User: What surface of dienelactone hydrolase does this 92-residue minibinder cover?

Target: MPEQARTPLTRPQRTLSPHSHPQSGSGRSAAGGSDRADVKERVTEVVVRVSDAELAGVLGRPDSARGVVLFAHGSGSSRNSPRNRQVAKALYRAGYAVVLVDLFTAAEEQEDQRTGRVRFDIDLLARRVDDVVGWVMDHPETQGLPLGLFGASTGAAGALAAAAQRPETVRAVVSRGGRPDLASSWLPTVAAPTLLVVGALDHPVLELNRQAADALGGLARVEIVPGATHLFEEPGCLDRVAALTTSWIQTHL

Starting binder: SEIKALRKFMKKLSYYIQNILGLVPDVEKAIKFVKEELEKLDEVVTSKQFKNEIRINLEVIASKDSPLEKKSKAIIALLDILDIVDEQDAAD

Structure prediction before any mutation:
């Protein structure tokens, strides 16, 4: 069954941009810089084979990618998350490859629907994100690119755990409305600069993120989005998340 | 649909709950709201698994005997449910 857009991060636009193609002679310096609204997305479906699973994923890779950002989705979510895809689109337009991957198998998702417990199995999530990082570092289209992680909700815990396990590989972490407290035992060993984005009206989550920033020992910045609740669905709020994410990634990758 | 109704319920609930810990100093009004929503739970929420999780956490928040730390954890658990329901609604 086709759920959301299967191949591209967003539905493809029939927009030709000769300035963004190598054949036009305006190569990597094409007009539009960080905002390339007329750049056609090059997106493929991938199978991410890790030690104990095959996971469905999507890889978006612009020409001459400056780095790669791996998305760790939150509870009940998938590679198809509309909120993650909006952030991924902004990163892609800024010249970054993006990888969105299902972190759980169909069987694990079925178990979670039955029990509600897989979504909080942080050891599994940590191992799964770490395995996917390994895949990204070995995959021909992404190997050698500087790596950042983006985590949403419980996925932020997985991203931080992976950053702790791979301090020489992960160069930046961004968390949106995250649960970094679930990774509390990992936080002292994270070496990556970490941006914790939280809605101003999301008070309990904000407190958790302030505590996590303390545990990250000066590597973290808490960024509060005015007017945003837990879901960031208020006008302009998710766009603000995307802009903050892009800026952090540009700074640290 | 069932998931859309649950999402609407969880959004209303999260708005009031966040005000308990944030911008609204009248904790007793917020607890009264929670007790009213708890009474409506069977009518509004049809999912057996989500209903039980919601009920347990609302009862913690509504109890005068629960310390603030426990209420805070219950609120966060409800926000985790909201995340899940929102993603399910988007997936349809």
């Amino acid at each position: 069954m086709p759920e959301q857009a299967r191949t591209p991060l967003t539905r493809p636009q029939r927009t030709l941009s000769p300035h963004s193609h190598p054949q036009s002679g305006s190569g990597r310096s094409a007009a539009g810089g960080s905002d390339r609204a007329d750049v056609k997305e090059r997106v493929t479906e991938v199978v991410v084979r890790v030690s104990d699973a095959e996971l469905a994923g999507v890889l978006g890779r612009p020409d001459s990618a400056r780095g790669v950002v791996l998305f760790a989705h939150g509870s009940g979510s998938s590679r198809n998350s509309p909120r993650n895809r909006q952030v991924a689109k902004a990163l892609y337009r800024a010249g970054y490859a993006v990888v969105l991957v299902d972190l759980f198998t169909a069987a694990e998702e079925q178990e979670d629907q039955r029990t509600g417990r897989v979504r909080f199995d942080i050891d599994l999530l940590a191992r799964r994100v770490d395995d996917v990082v390994g895949w990204v570092m070995d995959h021909p289209e992404t190997q050698g690119l500087p790596l950042g992680l983006f985590g949403a909700s419980t996925g932020a815990a997985g991203a931080l755990a992976a950053a702790a396990q791979r301090p020489e590989t992960v160069r930046a972490v961004v968390s949106r409305g995250g649960r970094p407290d679930l990774a509390s035992s990992w936080l002292p060993t994270v070496a990556a600069p970490t941006l914790l984005v939280v809605g101003a009206l999301d008070h309990p989550v904000l407190e958790l993120n302030r505590q996590a920033a303390d545990a990250l020992g000066g590597l973290a910045r808490v960024e509060i989005v005015p007017g945003a609740t837990h879901l960031f669905e208020e006008p302009g709020c998710l766009d603000r998340v995307a802009a903050l994410t892009t800026s952090w990634i540009q700074t640290h990758l | 649909s069932e998931i859309k109704a649950l999402r609407k319920f969880m959004k209303k609930l999260s708005y009031y709950i966040q005000n308990i810990l944030g911008l609204v100093p009248d904790v007793e009004k917020a607890i009264k709201f929670v007790k009213e929503e708890l009474e409506k739970l069977d009518e509004v929420v049809t999912s057996k698994q989500f209903k039980n999780e919601i009920r347990i956490n609302l009862e913690v928040i509504a109890s005068k005997d629960s310390p603030l730390e426990k209420k805070s954890k219950a609120i966060i658990a409800l926000l985790d449910i909201l995340d899940i329901v929102d993603e399910q609604d988007a997936a349809d």

Reply: It covers a patch of target loops bearing Ser75, Ser77, Ser153 and His230, bordered by arginines and the nonpolar Phe120, Pro204 and Leu231. Binder helix 4 makes most of the contacts, assisted by helices 1 and 3. All structures and binding outcomes here come from computation, not experiment. Each step is compared with the reference, the best design so far.

User: What do I84L and D86I do?

Reply: They are expected to hurt badly. On helix 4, Ile84 rests against target Ser75 and Arg119, while Asp86 touches target Leu231 and forms a salt bridge with Arg83. Isoleucine cannot keep that charge pair, which may matter, but the variant has no reliable placement to inspect.

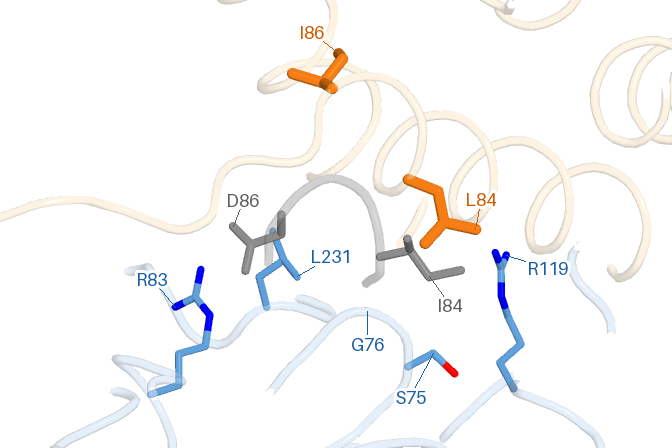
I84L and D86I overlaid on the earlier pose, with old side chains gray, new ones orange and target residues, including Arg83 and Arg119, blue. These views use one predicted model apiece and draw its polar contacts as dashes; the discussion ignores those that don't recur across predictions.

User: What about Q18H, D80Y, I84R and D86L?

Reply: This set is also expected to hurt greatly. Gln18 on helix 1 hydrogen-bonds to target Asp202 and the Leu201 backbone, and binder Asp80 pairs with target Arg179. The new contacts are uncertain, but removing two acids and adding an arginine plausibly suits this arginine-rich surface poorly.

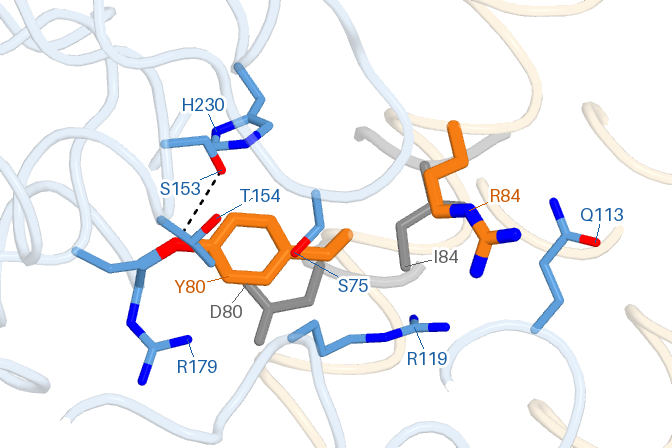
D80Y and I84R near target Arg119, Ser153 and Arg179.

User: And G22A, V24E, F50Y and V85L?

Reply: Together they are expected to hurt a great deal. Gly22 and Phe50 only graze target His203 and Arg119, respectively, and none of the new side chains holds a contact. The binder shifts, its Asp80 leaving target Phe120 for Ser153 and His230, so the damage may be indirect.

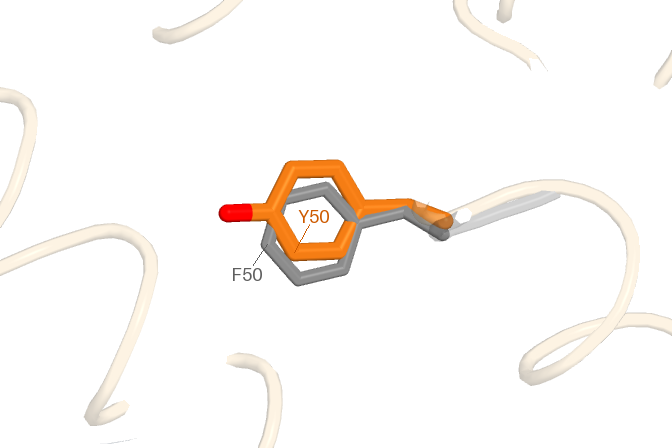
F50Y, with the old binder overlaid on the new pose and no target residue near enough to draw.

User: How do E87F and A90G fare?

Reply: The pair is expected to hurt severely. Near the end of helix 4, Glu87 hydrogen-bonds to target Ser77 and Ser81, and Ala90 lies against target Pro82. No dependable pose emerges. Phenylalanine cannot make those bonds and glycine tends to loosen helices, so either could contribute.

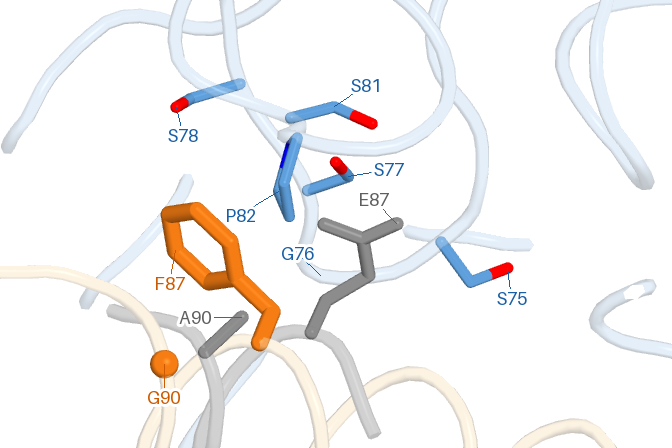
E87F and A90G beside target Ser77, Ser81 and Pro82.

User: What happens with R7K, I76M, L79A and E87D?

Reply: These substitutions are expected to hurt heavily. In the reference, Arg7 pairs with target Glu233, Ile76 sits against target Arg179, Pro204 and Leu208, and Leu79 meets target His230. Shorter side chains at binder positions 79 and 87 might fall short of their partners, though the variant cannot be placed with confidence.

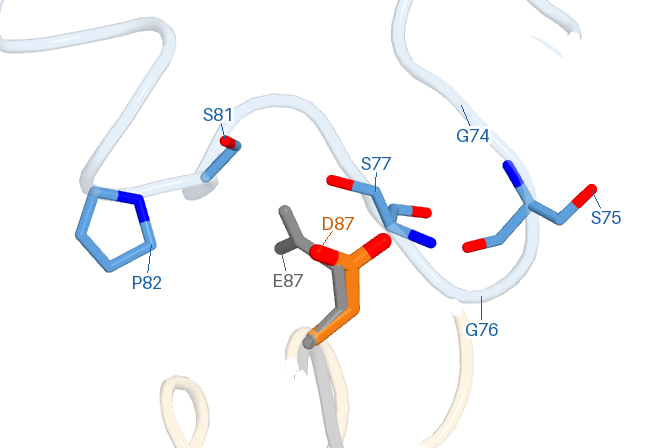
E87D overlaid on the earlier pose, near target Ser77 and Ser81.

User: What of G22I with F50D?

Reply: That is expected to hurt sharply, leaving no trustworthy pose. The faint original contacts with target His203 and Arg119 do not explain it. Added bulk at binder position 22, or a charge replacing an aromatic ring in helix 3, might disturb the binder's own fold.

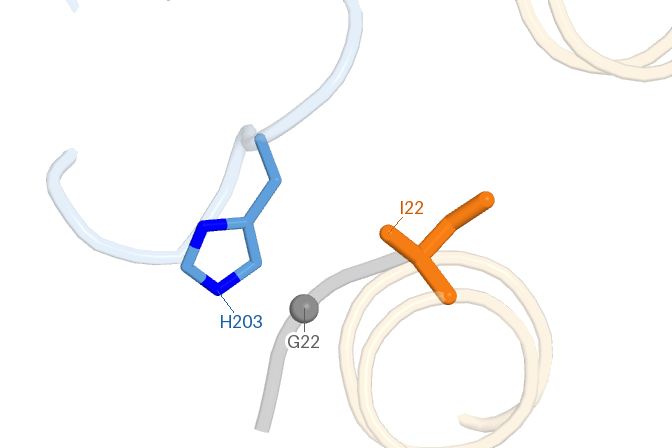
G22I overlaid on the earlier pose, beside target His203.

User: And Q49M with L82I?

Reply: They are expected to hurt considerably. Gln49 on helix 3 hydrogen-bonds to the backbone of target Thr115, whereas methionine simply leans on target Gln113. Binder position 82 touches target Leu231 either way. The lost bond or isoleucine's lower helix preference could be responsible.

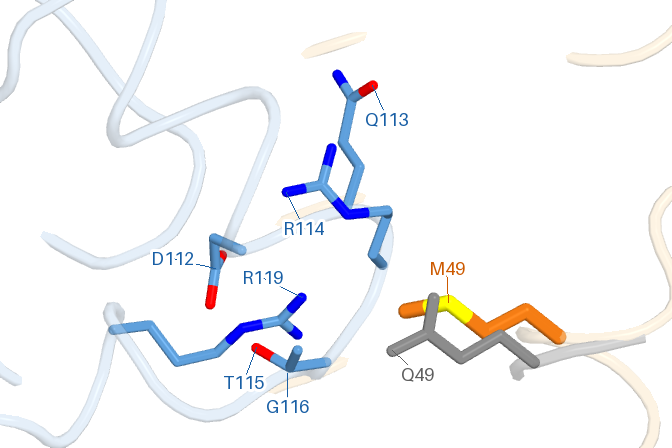
Q49M near target Gln113 and Thr115.

User: How about L79I and E87N?

Reply: This step is expected to hurt. Ile79 keeps target His230 and adds Val205, but Asn87 trades the bonds to target Ser77 and Ser81 for one to the Ser75 backbone, perhaps a poorer anchor. Binder Ile75 and Ile76 also lose some packing.

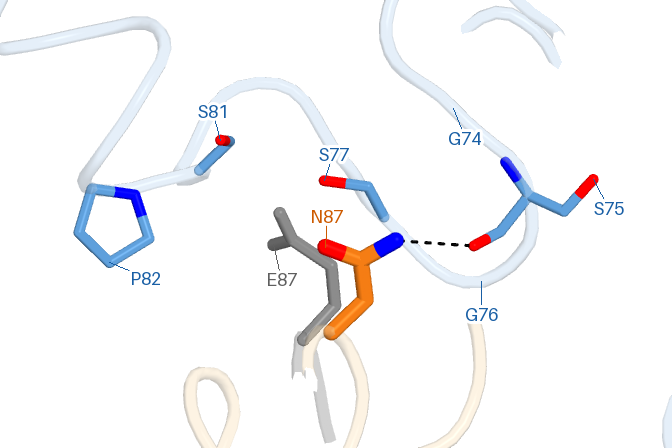
E87N near target Ser75, Ser77 and Ser81.

User: What do Y16K and Q18L do?

Reply: They are expected to help, and both enter the reference. On helix 1, position 18 gives up its hydrogen bonds to target Leu201 and Asp202 and settles against Pro204, whose nonpolar ring suits leucine. Binder Tyr15 gains a hydrogen bond to target Thr229. Position 16 has no lasting contact before or after, so Leu18 seems the likelier contributor, though it is not tested alone.

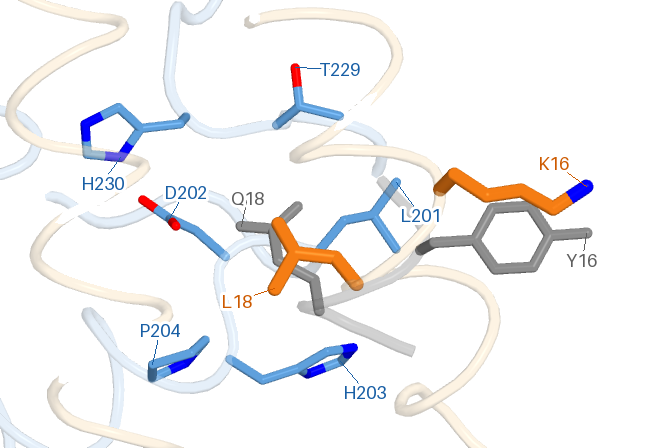
Q18L and Y16K with target Asp202, Pro204 and Thr229.

User: What about R7L, L18I, I75D and E87Q?

Reply: Against the new reference, they are expected to hurt. Leu7 drops the salt bridge to target Glu233, Ile18 moves from target Pro204 to Leu201 and Thr229, and Asp75 puts a charge against that proline. Gln87 bonds to target Ser77 but not Ser81, and binder Tyr15 loses its new bond. Several polar losses may add up.

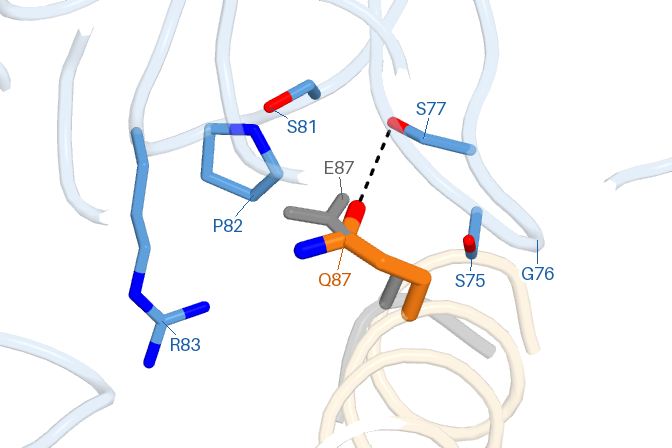
E87Q beside target Gly76, Ser77 and Ser81.

User: And L13Q, L18Q, V24E and D80T?

Reply: The combination is expected to hurt badly, with no credible placement. Binder positions 13 and 24 have no steady contacts to lose, but the other substitutions remove the leucine on target Pro204 and the acid paired with target Arg179. Either loss could matter.

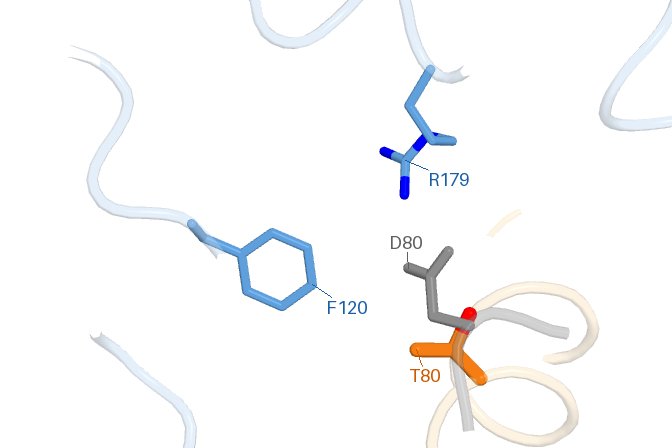
D80T overlaid on the earlier pose, near target Phe120 and Arg179.

User: What if D80T comes with I84K?

Reply: That too is expected to hurt greatly. Thr80 only brushes target Arg179, losing the salt bridge and the Phe120 contact. Lys84 lies against target Gly76 and the similarly charged Arg119. A new salt bridge from binder Glu53 to that arginine apparently cannot compensate.

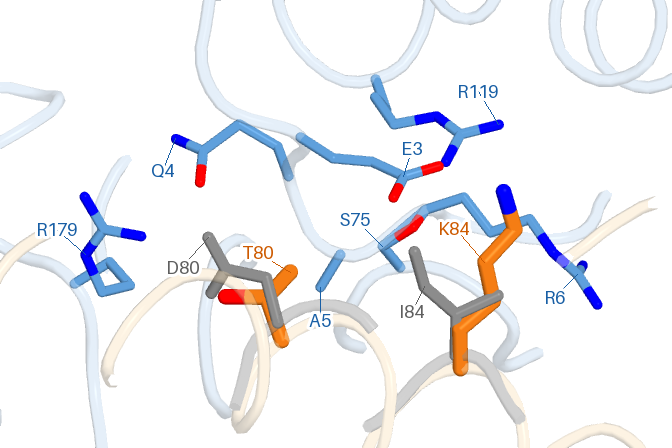
I84K and D80T near target Ser75, Arg119 and Arg179.

User: How do D83G and E87Q fare?

Reply: They are expected to hurt severely. Binder Asp83 hydrogen-bonds to target Ser153 and His230, and glycine has no side chain to do so. Gln87 also removes the charge facing target Ser77 and Ser81. The pose becomes uncertain, possibly because both polar anchors are weakened.

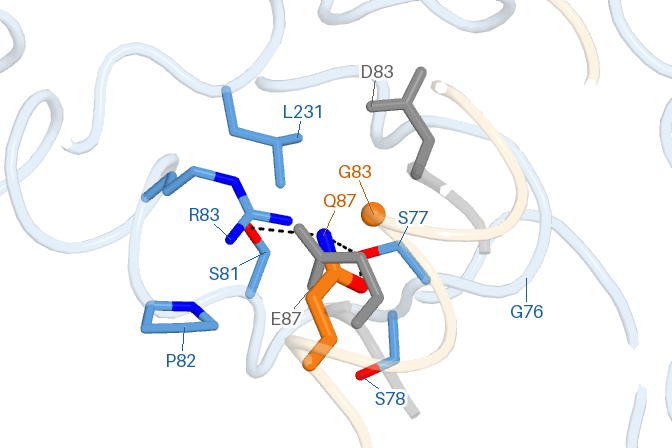
E87Q and D83G with target Ser77, Ser81 and Leu231.

User: What happens with V24E, A74L, L79Q and I84K?

Reply: They are expected to help greatly, and all four join the reference. Where Leu79 only touched target His230, Gln79 hydrogen-bonds to both it and Ser153, a plausible match for this polar spot. Lys84 rests on target Gly76, still near Arg119, while binder Glu24 and Leu74 make no steady contact.

The binder also shifts. Its Arg7 loses target Glu233, but on helix 3, Glu53 pairs with target Arg119, and Asn52 and Arg55 bond to the target backbone at Gln113 and Arg114. V24E and I84K also appear in losing steps, which makes Gln79 an attractive explanation, but nothing isolates it.

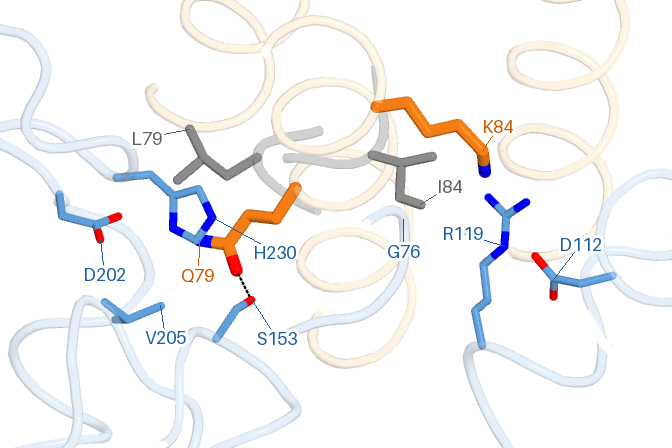
L79Q and I84K near target Gly76, Arg119, Ser153 and His230.

User: What about L18T and D86K?

Reply: The pair is expected to hurt heavily, and no reliable pose results. Threonine offers target Pro204 less nonpolar surface than leucine, and lysine puts a positive charge where Asp86 paired with target Arg83. Both are plausible causes.

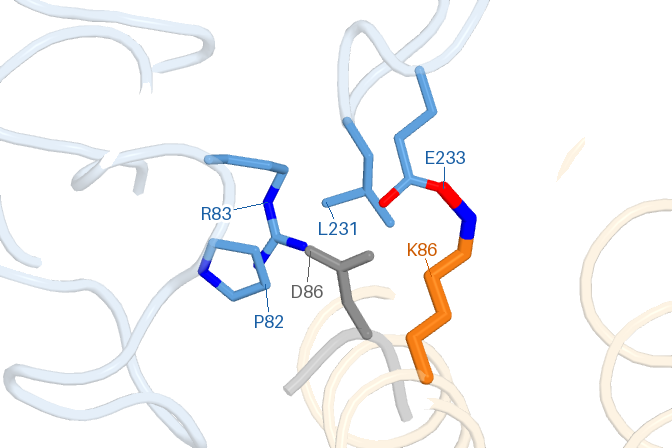
D86K near target Arg83, Leu231 and Glu233.

User: And K73R with D80E?

Reply: These are expected to hurt a great deal. Binder position 73 touches target Phe120 either way. In the reference, Asp80 bonds to target Ser75 and the Gly76 backbone and pairs with Arg119, whereas the longer Glu80 bonds to target Ser75 and Ser153 without that salt bridge. The binder shifts, and its Tyr15 trades bonds to target Thr229 and Leu231 for one to Glu233. Reach may therefore matter as well as charge.

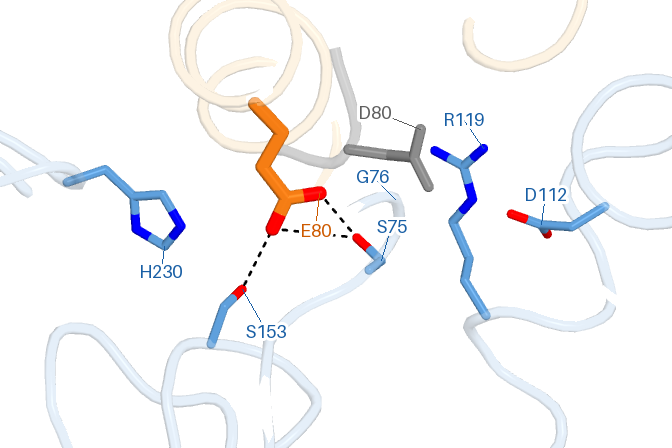
D80E among target Ser75, Arg119 and Ser153.

User: Which design is best overall?

Reply: The one carrying Y16K, Q18L, V24E, A74L, L79Q and I84K, which has a confidently modelled interface and is predicted to bind far better than the start.

Its sequence is: SEIKALRKFMKKLSYKILNILGLEPDVEKAIKFVKEELEKLDEVVTSKQFKNEIRINLEVIASKDSPLEKKSKLIIALQDILDKVDEQDAAD

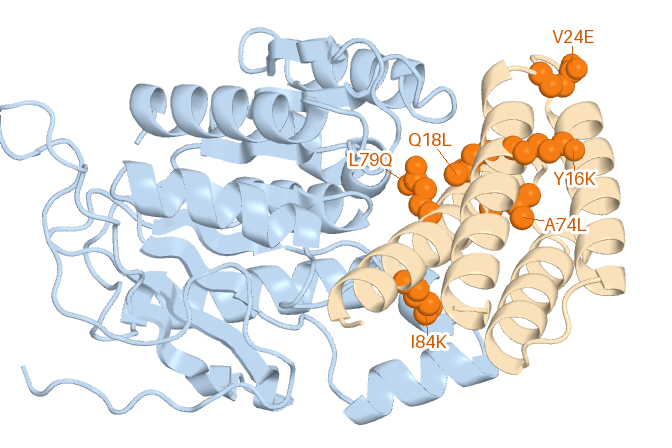
The whole final complex, with the target pale blue, the binder pale orange and side chains that differ from the start as orange spheres.

User: What does this target want from a binder?

Reply: The predictions favor a polar, largely acidic face on helix 4. That means Gln79 at target Ser153 and His230, Asp80 at target Ser75 and Arg119, Asp83 at target His230, Asp86 at target Arg83, and Glu87 at target Arg11, Ser77 and Ser78.

Around it they favor nonpolar packing, with binder Leu18 and Ile75 on target Pro204, binder Ile56, Val60 and Ile76 on target Phe120, and binder Leu82 on target Leu231. Binder Tyr15 and Glu53 add polar links to target Thr229 and Arg119, respectively.

Because the substitutions come in groups, individual preferences remain inferences. Still, the predictions argue against replacing the binder's acids at 80, 83, 86 and 87, even with similar residues, and against assuming that its Gly22 and Phe50 are free to change because they hardly meet the target.